# Designing a minibinder for a MiaB-like tRNA modifying enzyme

The target was a MiaB-like tRNA modifying enzyme from Bacteroidales.

Target sequence: MDPKAGQDDKPFVFFGIDVIAGLPGETEELFEETYSFLKDRVRPAFIHVFPYSRRPGTVAAGWKDQVKDAVKTERVARLEALCGGLHTAFVERNRGRRSQVLWESDEKDGMMGGYTGNYIRVERPYDPVLVNMVEDITI

Starting binder: LRLKVQLTGPLNGSDEPQTIRRAIDPPLTFDEVVAIIRAVLAAIPDEDADRIIARFTLTFDPNR

The two are predicted to dock like this:
């Protein structure tokens, strides 16, 4: 199997990938390579997908083989679905780990939330004593 | 492939959050991108790992 990055090497680092979908010249074959590379070799905790937007005056705006908007939308949707699976795996790799959370001040439906240092959202019943306090928890 | 790296968190021995950005000269192969990502992650001390956000921007140049 090919070497993998991300969750296999540093499972607790919030490791994100930004990617543009639909650059001019992106064929279905090239997109499938990108998709497989992210899914199988990079394996980030999150993927932030941007559809390519043609901007007059840029080098890319003059490239041939522009990608249709409907295709860009489809490719974005596929990468976002991949992100959902990868992010769930990241959270599950952290399950059971002791971590510090900074509890936020907001209450919603009797609950308060916070983030761990590696950006995992946790929630608990609201307790005004904990507002703006750091607590050691088990994810 | 083009690769840009952004790290945010307690960097360079400082407890204060910092952001470091670097763009890597293209072209890069898939293997080179993986190697760079792994090297960047390996440089993060284990005691800081849950306080670092590592973002990588990948551009897949379909060559003109």
């Amino acid at each position: 199997m090919d070497p993998k990055a991300g969750q296999d090497d540093k499972p607790f680092v919030f490791f994100g990938i930004d990617v543009i979908a639909g650059l001019p010249g992106e064929t279905e074959e090239l997109f499938e390579e990108t998709y497989s590379f992210l899914k199988d070799r990079v394996r980030p905790a999150f993927i932030h997908v941007f559809p390519y937007s043609r901007r007059p005056g840029t080098v890319a705006a003059g490239w041939k083989d522009q990608v249709k908007d409907a295709v860009k939308t489809e490719r974005v949707a596929r990468l976002e679905a991949l992100c959902g699976g990868l992010h769930t795996a990241f959270v599950e790799r952290n399950r059971g780990r002791r971590s510090q959370v900074l509890w936020e001040s907001d209450e919603k439906d009797g609950m308060m939330g916070g983030y761990t240092g590696n950006y995992i959202r946790v929630e608990r019943p609201y307790d005004p004593v904990l507002v703006n306090m750091v607590e050691d928890i088990t994810i | 492939l083009r690769l840009k790296v952004q790290l945010t968190g307690p960097l360079n021995g400082s407890d204060e959050p910092q952001t470091i950005r670097r763009a890597i000269d293209p072209p890069l192969t898939f293997d080179e991108v993986v190697a760079i990502i792994r090297a960047v992650l390996a440089a993060i001390p284990d005691e800081d790992a849950d306080r670092i956000i590592a973002r990588f921007t990948l551009t897949f140049d379909p060559n003109r």

No experiment stands behind these structures or binding outcomes; all are predictions.

## The binder's strands and nearby loops

When the binder underwent Arg51 to Lys, its complex with the target was predicted to form about as readily. Both side chains only grazed the target's Gly117 from their loop, and both are positively charged. The starting design remained the baseline.

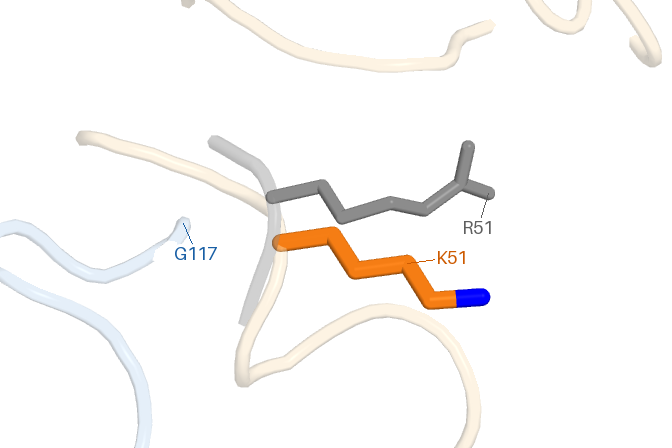
Arg51 to Lys near the target's Gly117, with the old side chain gray, the new one orange and target residues blue. Each close-up shows one of several predicted models, with close polar atoms joined by dashes; the discussion ignores those that don't recur across predictions.

Let's talk about Arg55 to Lys with Phe60 to Tyr. Together they left predicted binding about the same. Lysine, on the binder's third strand, preserved the salt bridge to the target's Asp18. In the following loop, Phe60 had rested against the target's Val19, Thr34 and Phe37, whereas tyrosine met Leu23 and Glu26. Contacts shifted without a clear benefit, and the baseline stayed.

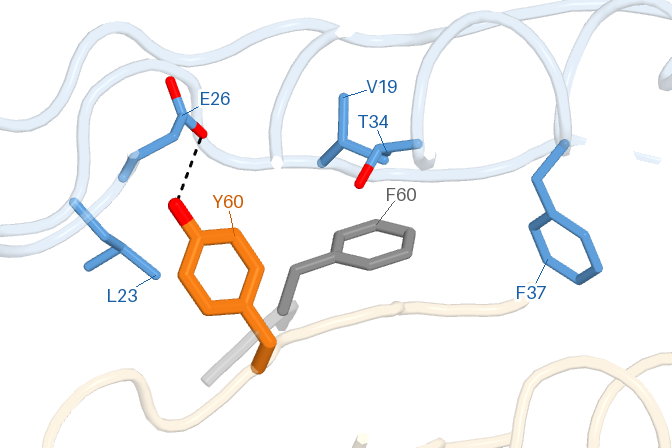
Phe60 to Tyr, with the target's Val19, Leu23, Glu26, Thr34 and Phe37.

A change was made to the binder's first strand: Val5 to Ile. The predicted outcome was an improvement. Neither residue touched the target steadily, although the binder's Ala54 now packed against the target's Phe15. The extra carbon may have helped indirectly, through the binder's own packing. This mutant became the baseline.

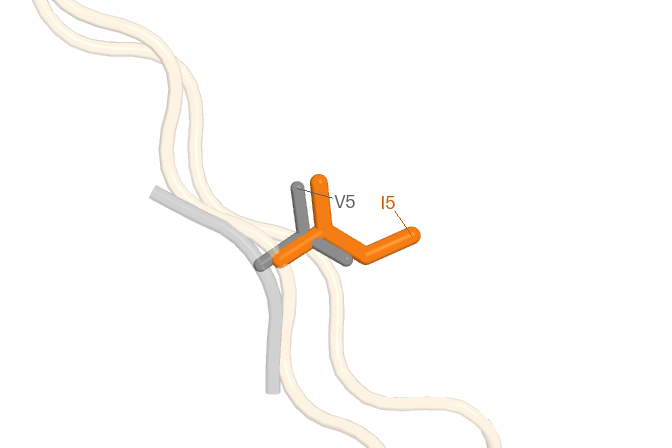
Val5 to Ile, with no target residue near enough to draw.

The way I read it, Ala42 to Asp with Phe60 to Arg was a non-event for predicted binding. Position 42, in the binder's helix, went from no steady contact to brushing the target's Lys10. Phe60 only skimmed the target's Leu23 and Leu30 in this baseline; arginine leaned on Leu30 and formed a salt bridge with Glu33. Meanwhile the binder's Leu58 lost the target's Ile17, perhaps offsetting any gain. Neither change was kept.

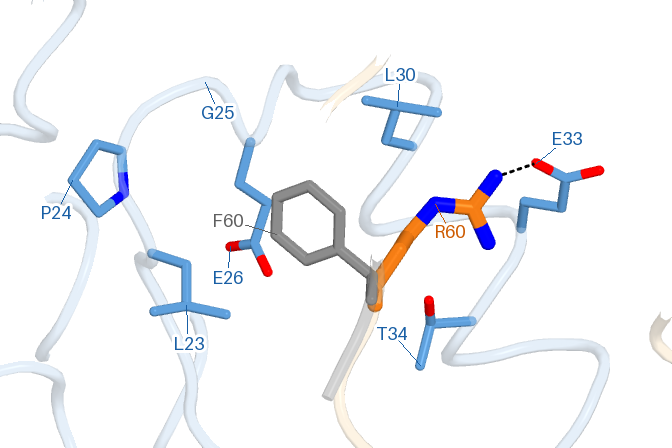
Phe60 to Arg, with target residues including Leu23, Leu30 and Glu33.

## The strand pairing and the loop before it

With Phe56 to Ile, the complex was expected to form less readily. Like phenylalanine, isoleucine lay against the target's Phe15 and Ile17 and made backbone hydrogen bonds to Gly16 and Asp18. Elsewhere, though, the binder's Leu41 lost the target's Phe15, and its Asp50 lost packing against Asn118. I suspect the broad ring filled this hydrophobic site better and supported its neighbours. Phe56 stayed.

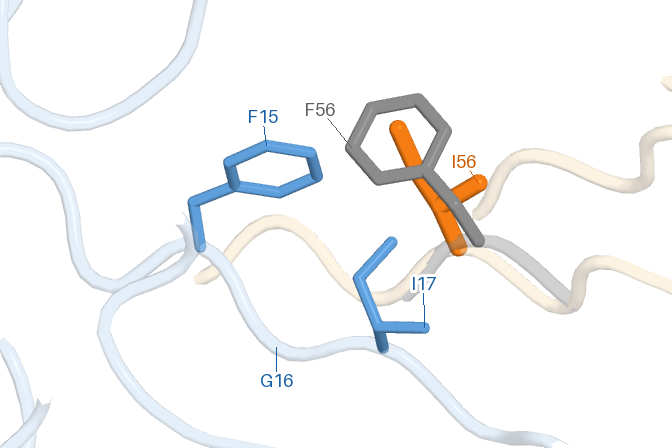
Phe56 to Ile, with the target's Phe15, Gly16 and Ile17.

Now consider Phe56 to Ala. It hurt predicted binding. The backbone bonds survived, but the small methyl group reached only the target's Phe15, giving up Ile17, and the binder's Leu41 and Asp50 lost the same contacts as before. Strand pairing apparently could not replace side-chain packing, and the baseline held.

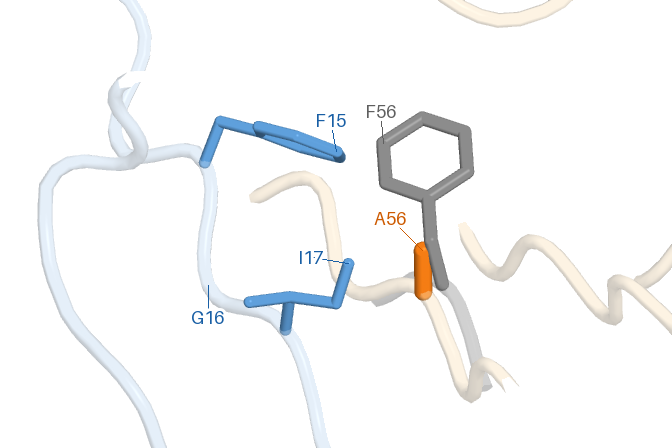
Phe56 to Ala, with the target's Phe15, Gly16 and Ile17.

Next came a change in the loop leading into that strand: Ile52 to Met. The computed result was a decline. Both residues made only glancing contact with the target's Val13 and Phe14, but the binder's neighbouring Ile53 came away from Phe14. A branched side chain may steady the strand's entrance better than flexible methionine. Ile52 was retained.

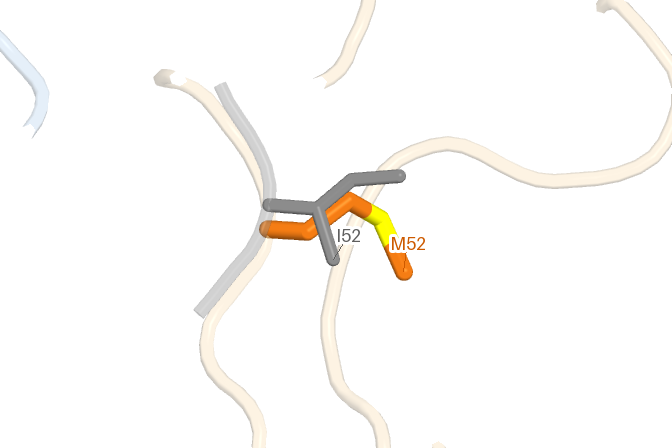
Ile52 to Met, with no target residue near enough to draw.

As I saw it, Leu58 to Glu was a large loss for predicted binding. Leucine, in the third strand, had packed against the target's Ile17 while its backbone bonded to Asp18. The mutant could not be placed reliably on the target, so its contacts were unknown. A negative charge plausibly suited this oily spot poorly, and the change was dropped.

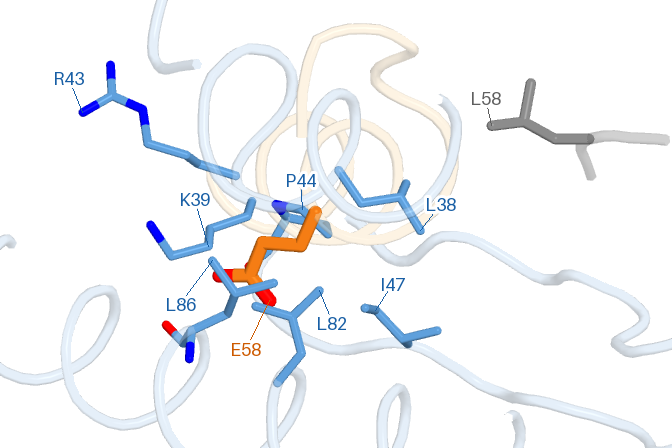
Leu58 to Glu laid onto the earlier design's pose, with target residues including Leu38, Ile47 and Leu82.

When the binder instead underwent Leu58 to Phe, the complex was predicted to form far less readily. The ring kept the target's Ile17 and added Thr34, Phe37 and Leu38, but the backbone bond to Asp18 disappeared. The bulkier group may have pushed the strand out of line. This position seemed to need the right size as well as hydrophobicity, and leucine stayed.

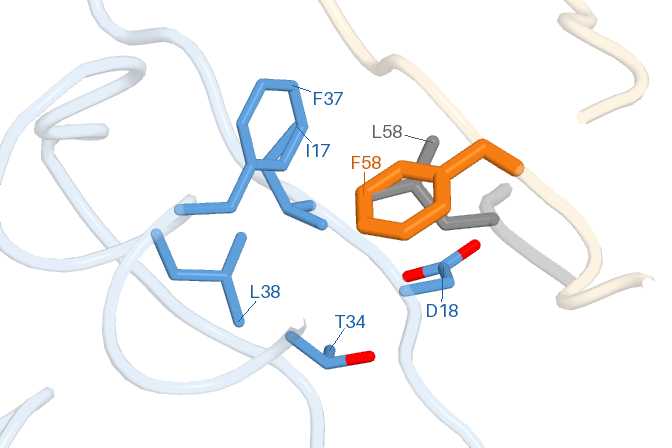
Leu58 to Phe, with the target's Ile17, Asp18, Thr34, Phe37 and Leu38.

Let's turn to Ala49 to Pro, back in the loop. It weakened predicted binding. Alanine had lightly touched the target from Pro11 through Phe14; proline settled against Lys10 and Pro11. However, the binder's Leu41 lost the target's Val13, and its Ile53 lost Phe14. Proline restricts the backbone and may have reshaped the loop at their expense. The baseline stood.

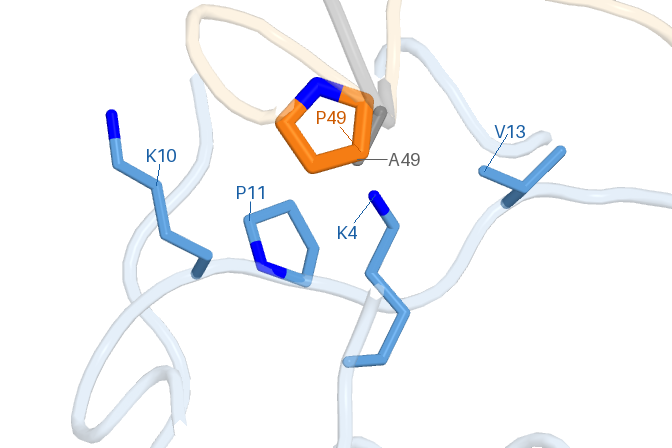
Ala49 to Pro, with the target's Lys4, Lys10, Pro11 and Val13.

## The helix and the N-terminus

Two changes were made together: Val34 to Leu and Asp46 to Glu. The outcome for predicted binding was an improvement. On the binder's helix, leucine kept valine's contacts with the target's Phe37 and Arg41 and extended to Val42. In the loop, aspartate had grazed the target's Lys10, and glutamate grazed Gln7 as well. Fuller hydrophobic packing was a plausible reason, but neither change was tested alone. Both entered the baseline.

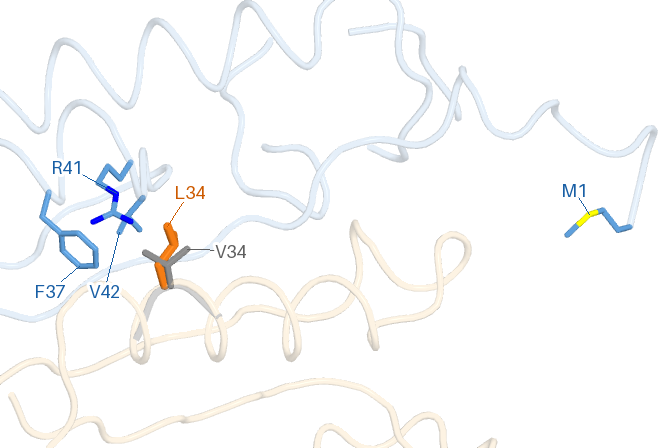
Val34 to Leu, with the target's Met1, Phe37, Arg41 and Val42.

To my eye, Ala43 to Gly made little difference to predicted binding. Neither residue, at the end of the helix, had a steady target contact, and the greater flexibility of glycine seemed tolerated there. Alanine remained in the baseline.

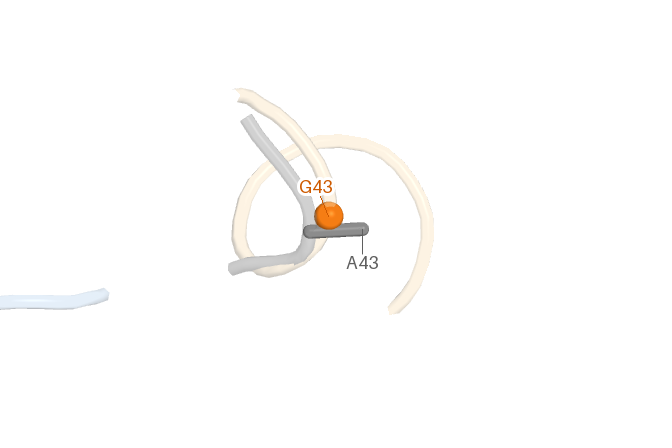
Ala43 to Gly, with no target residue near enough to draw.

Once the binder underwent Leu1 to Met, its complex was expected to form more readily. This terminal position made no lasting contact with the target before or after, so the contacts offered no explanation. The mutant became the baseline.

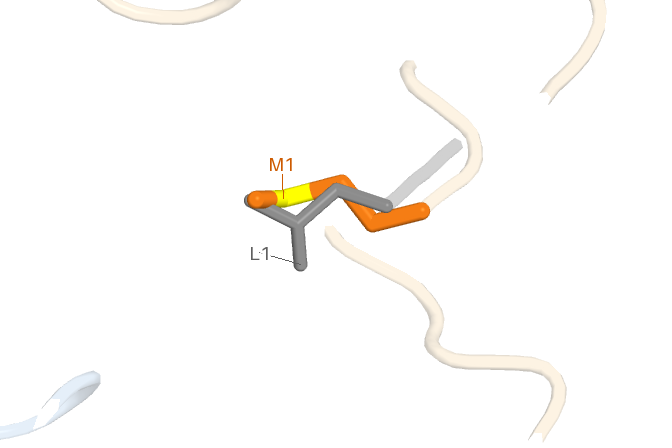
Leu1 to Met, with no target residue near enough to draw.

## Around the target's Ser99 and Asp18

Let's look at Asp50 to Thr. It hurt predicted binding badly. In this baseline, the binder's loop aspartate nestled against the target's Pro11, Ser99, Gly117 and Asn118 and hydrogen-bonded to Ser99. Threonine kept only Gly117 and Asn118. New backbone bonds to the target's Lys10 appeared elsewhere, but apparently did not compensate. The carboxylate seemed to anchor the loop in a way a hydroxyl could not, and Asp50 stayed.

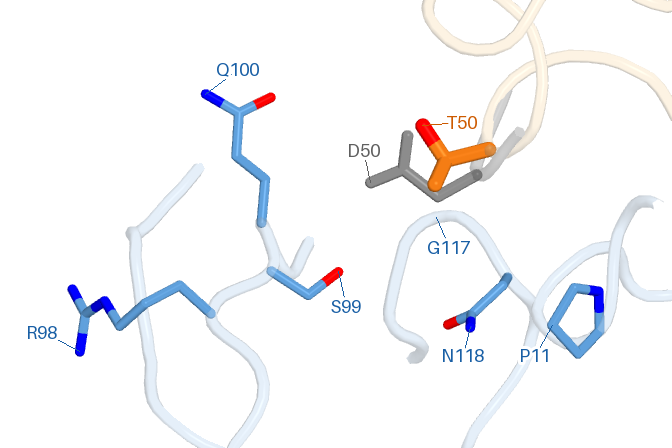
Asp50 to Thr, with target residues including Pro11, Ser99, Gly117 and Asn118.

A pair of changes was made to the third strand: Arg55 to Tyr and Phe56 to Glu. The computed outcome was a steep decline. Tyrosine traded the salt bridge with the target's Asp18 for packing against Phe14 and Gly16. Glutamate kept the backbone bonds and Phe15 but lost Ile17, and the binder's Leu41 again left Phe15. Either the lost charge pair or an acid in a hydrophobic site could have contributed. Neither change was carried forward.

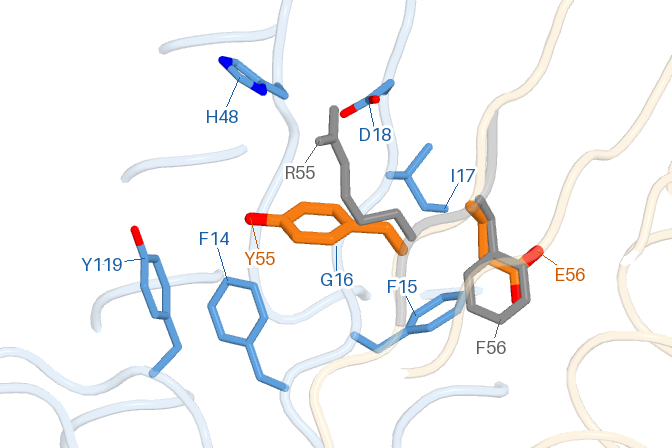
Arg55 to Tyr and Phe56 to Glu, with target residues including Phe14 through Asp18.

In my reading, Asp50 to Tyr was a major loss for predicted binding. The ring merely brushed the target's Arg98, Ser99 and Gly117, giving up aspartate's close packing and its hydrogen bond. The binder's Leu58 also lost the target's Val19, as it had with threonine. Both substitutions suggested a site suited to a compact acid, and the baseline was unchanged.

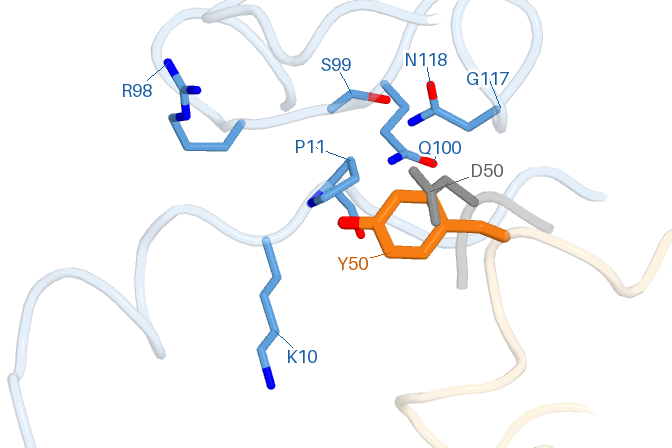
Asp50 to Tyr, with target residues including Arg98, Ser99 and Gly117.

## The whole interface

The best design carried Leu1 to Met, Val5 to Ile, Val34 to Leu and Asp46 to Glu. It was predicted to bind far better than the start, with a confidently modelled interface.

Final binder: MRLKIQLTGPLNGSDEPQTIRRAIDPPLTFDEVLAIIRAVLAAIPEEDADRIIARFTLTFDPNR

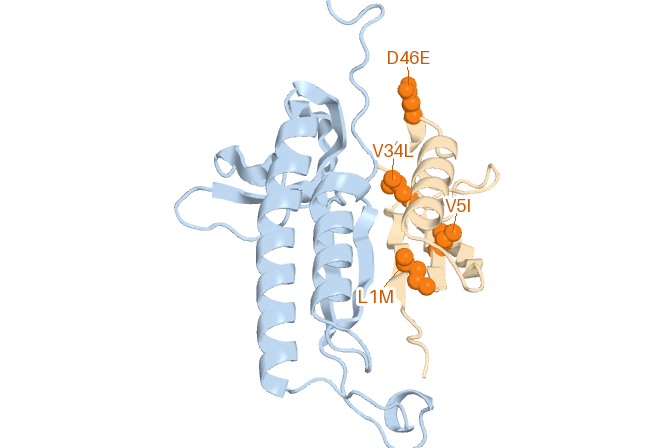
The final complex, with the target pale blue, the binder pale orange and side chains that differ from the start as orange spheres.

The predictions favored a binder strand whose backbone, at Ala54, Phe56 and Leu58, paired with the target's Phe14, Gly16 and Asp18. They favored an aromatic ring at binder position 56, over the target's Phe15 and Ile17, and a medium aliphatic side chain at 58, against Ile17 and Val19. A positive residue at 55 suited the target's Asp18, and aspartate at 50 suited the site around Ser99.

The binder's helix supplied the other hydrophobic surface: Phe30, Val33 and Leu34 covered the target's Phe37, Leu34 and Ile37 reached Val42, and Leu41 met Val13 and Phe15. Alongside, the binder's Asp31 paired with the target's Arg41. Binder positions 43, 51 and 60 tolerated the changes tried.

The predictions argued against acids at binder positions 56 and 58, shrinking 56, enlarging 58, replacing Asp50, and placing proline at 49 or methionine at 52. New contacts tended not to pay when they came at the cost of strand pairing or the hydrophobic packing beside it.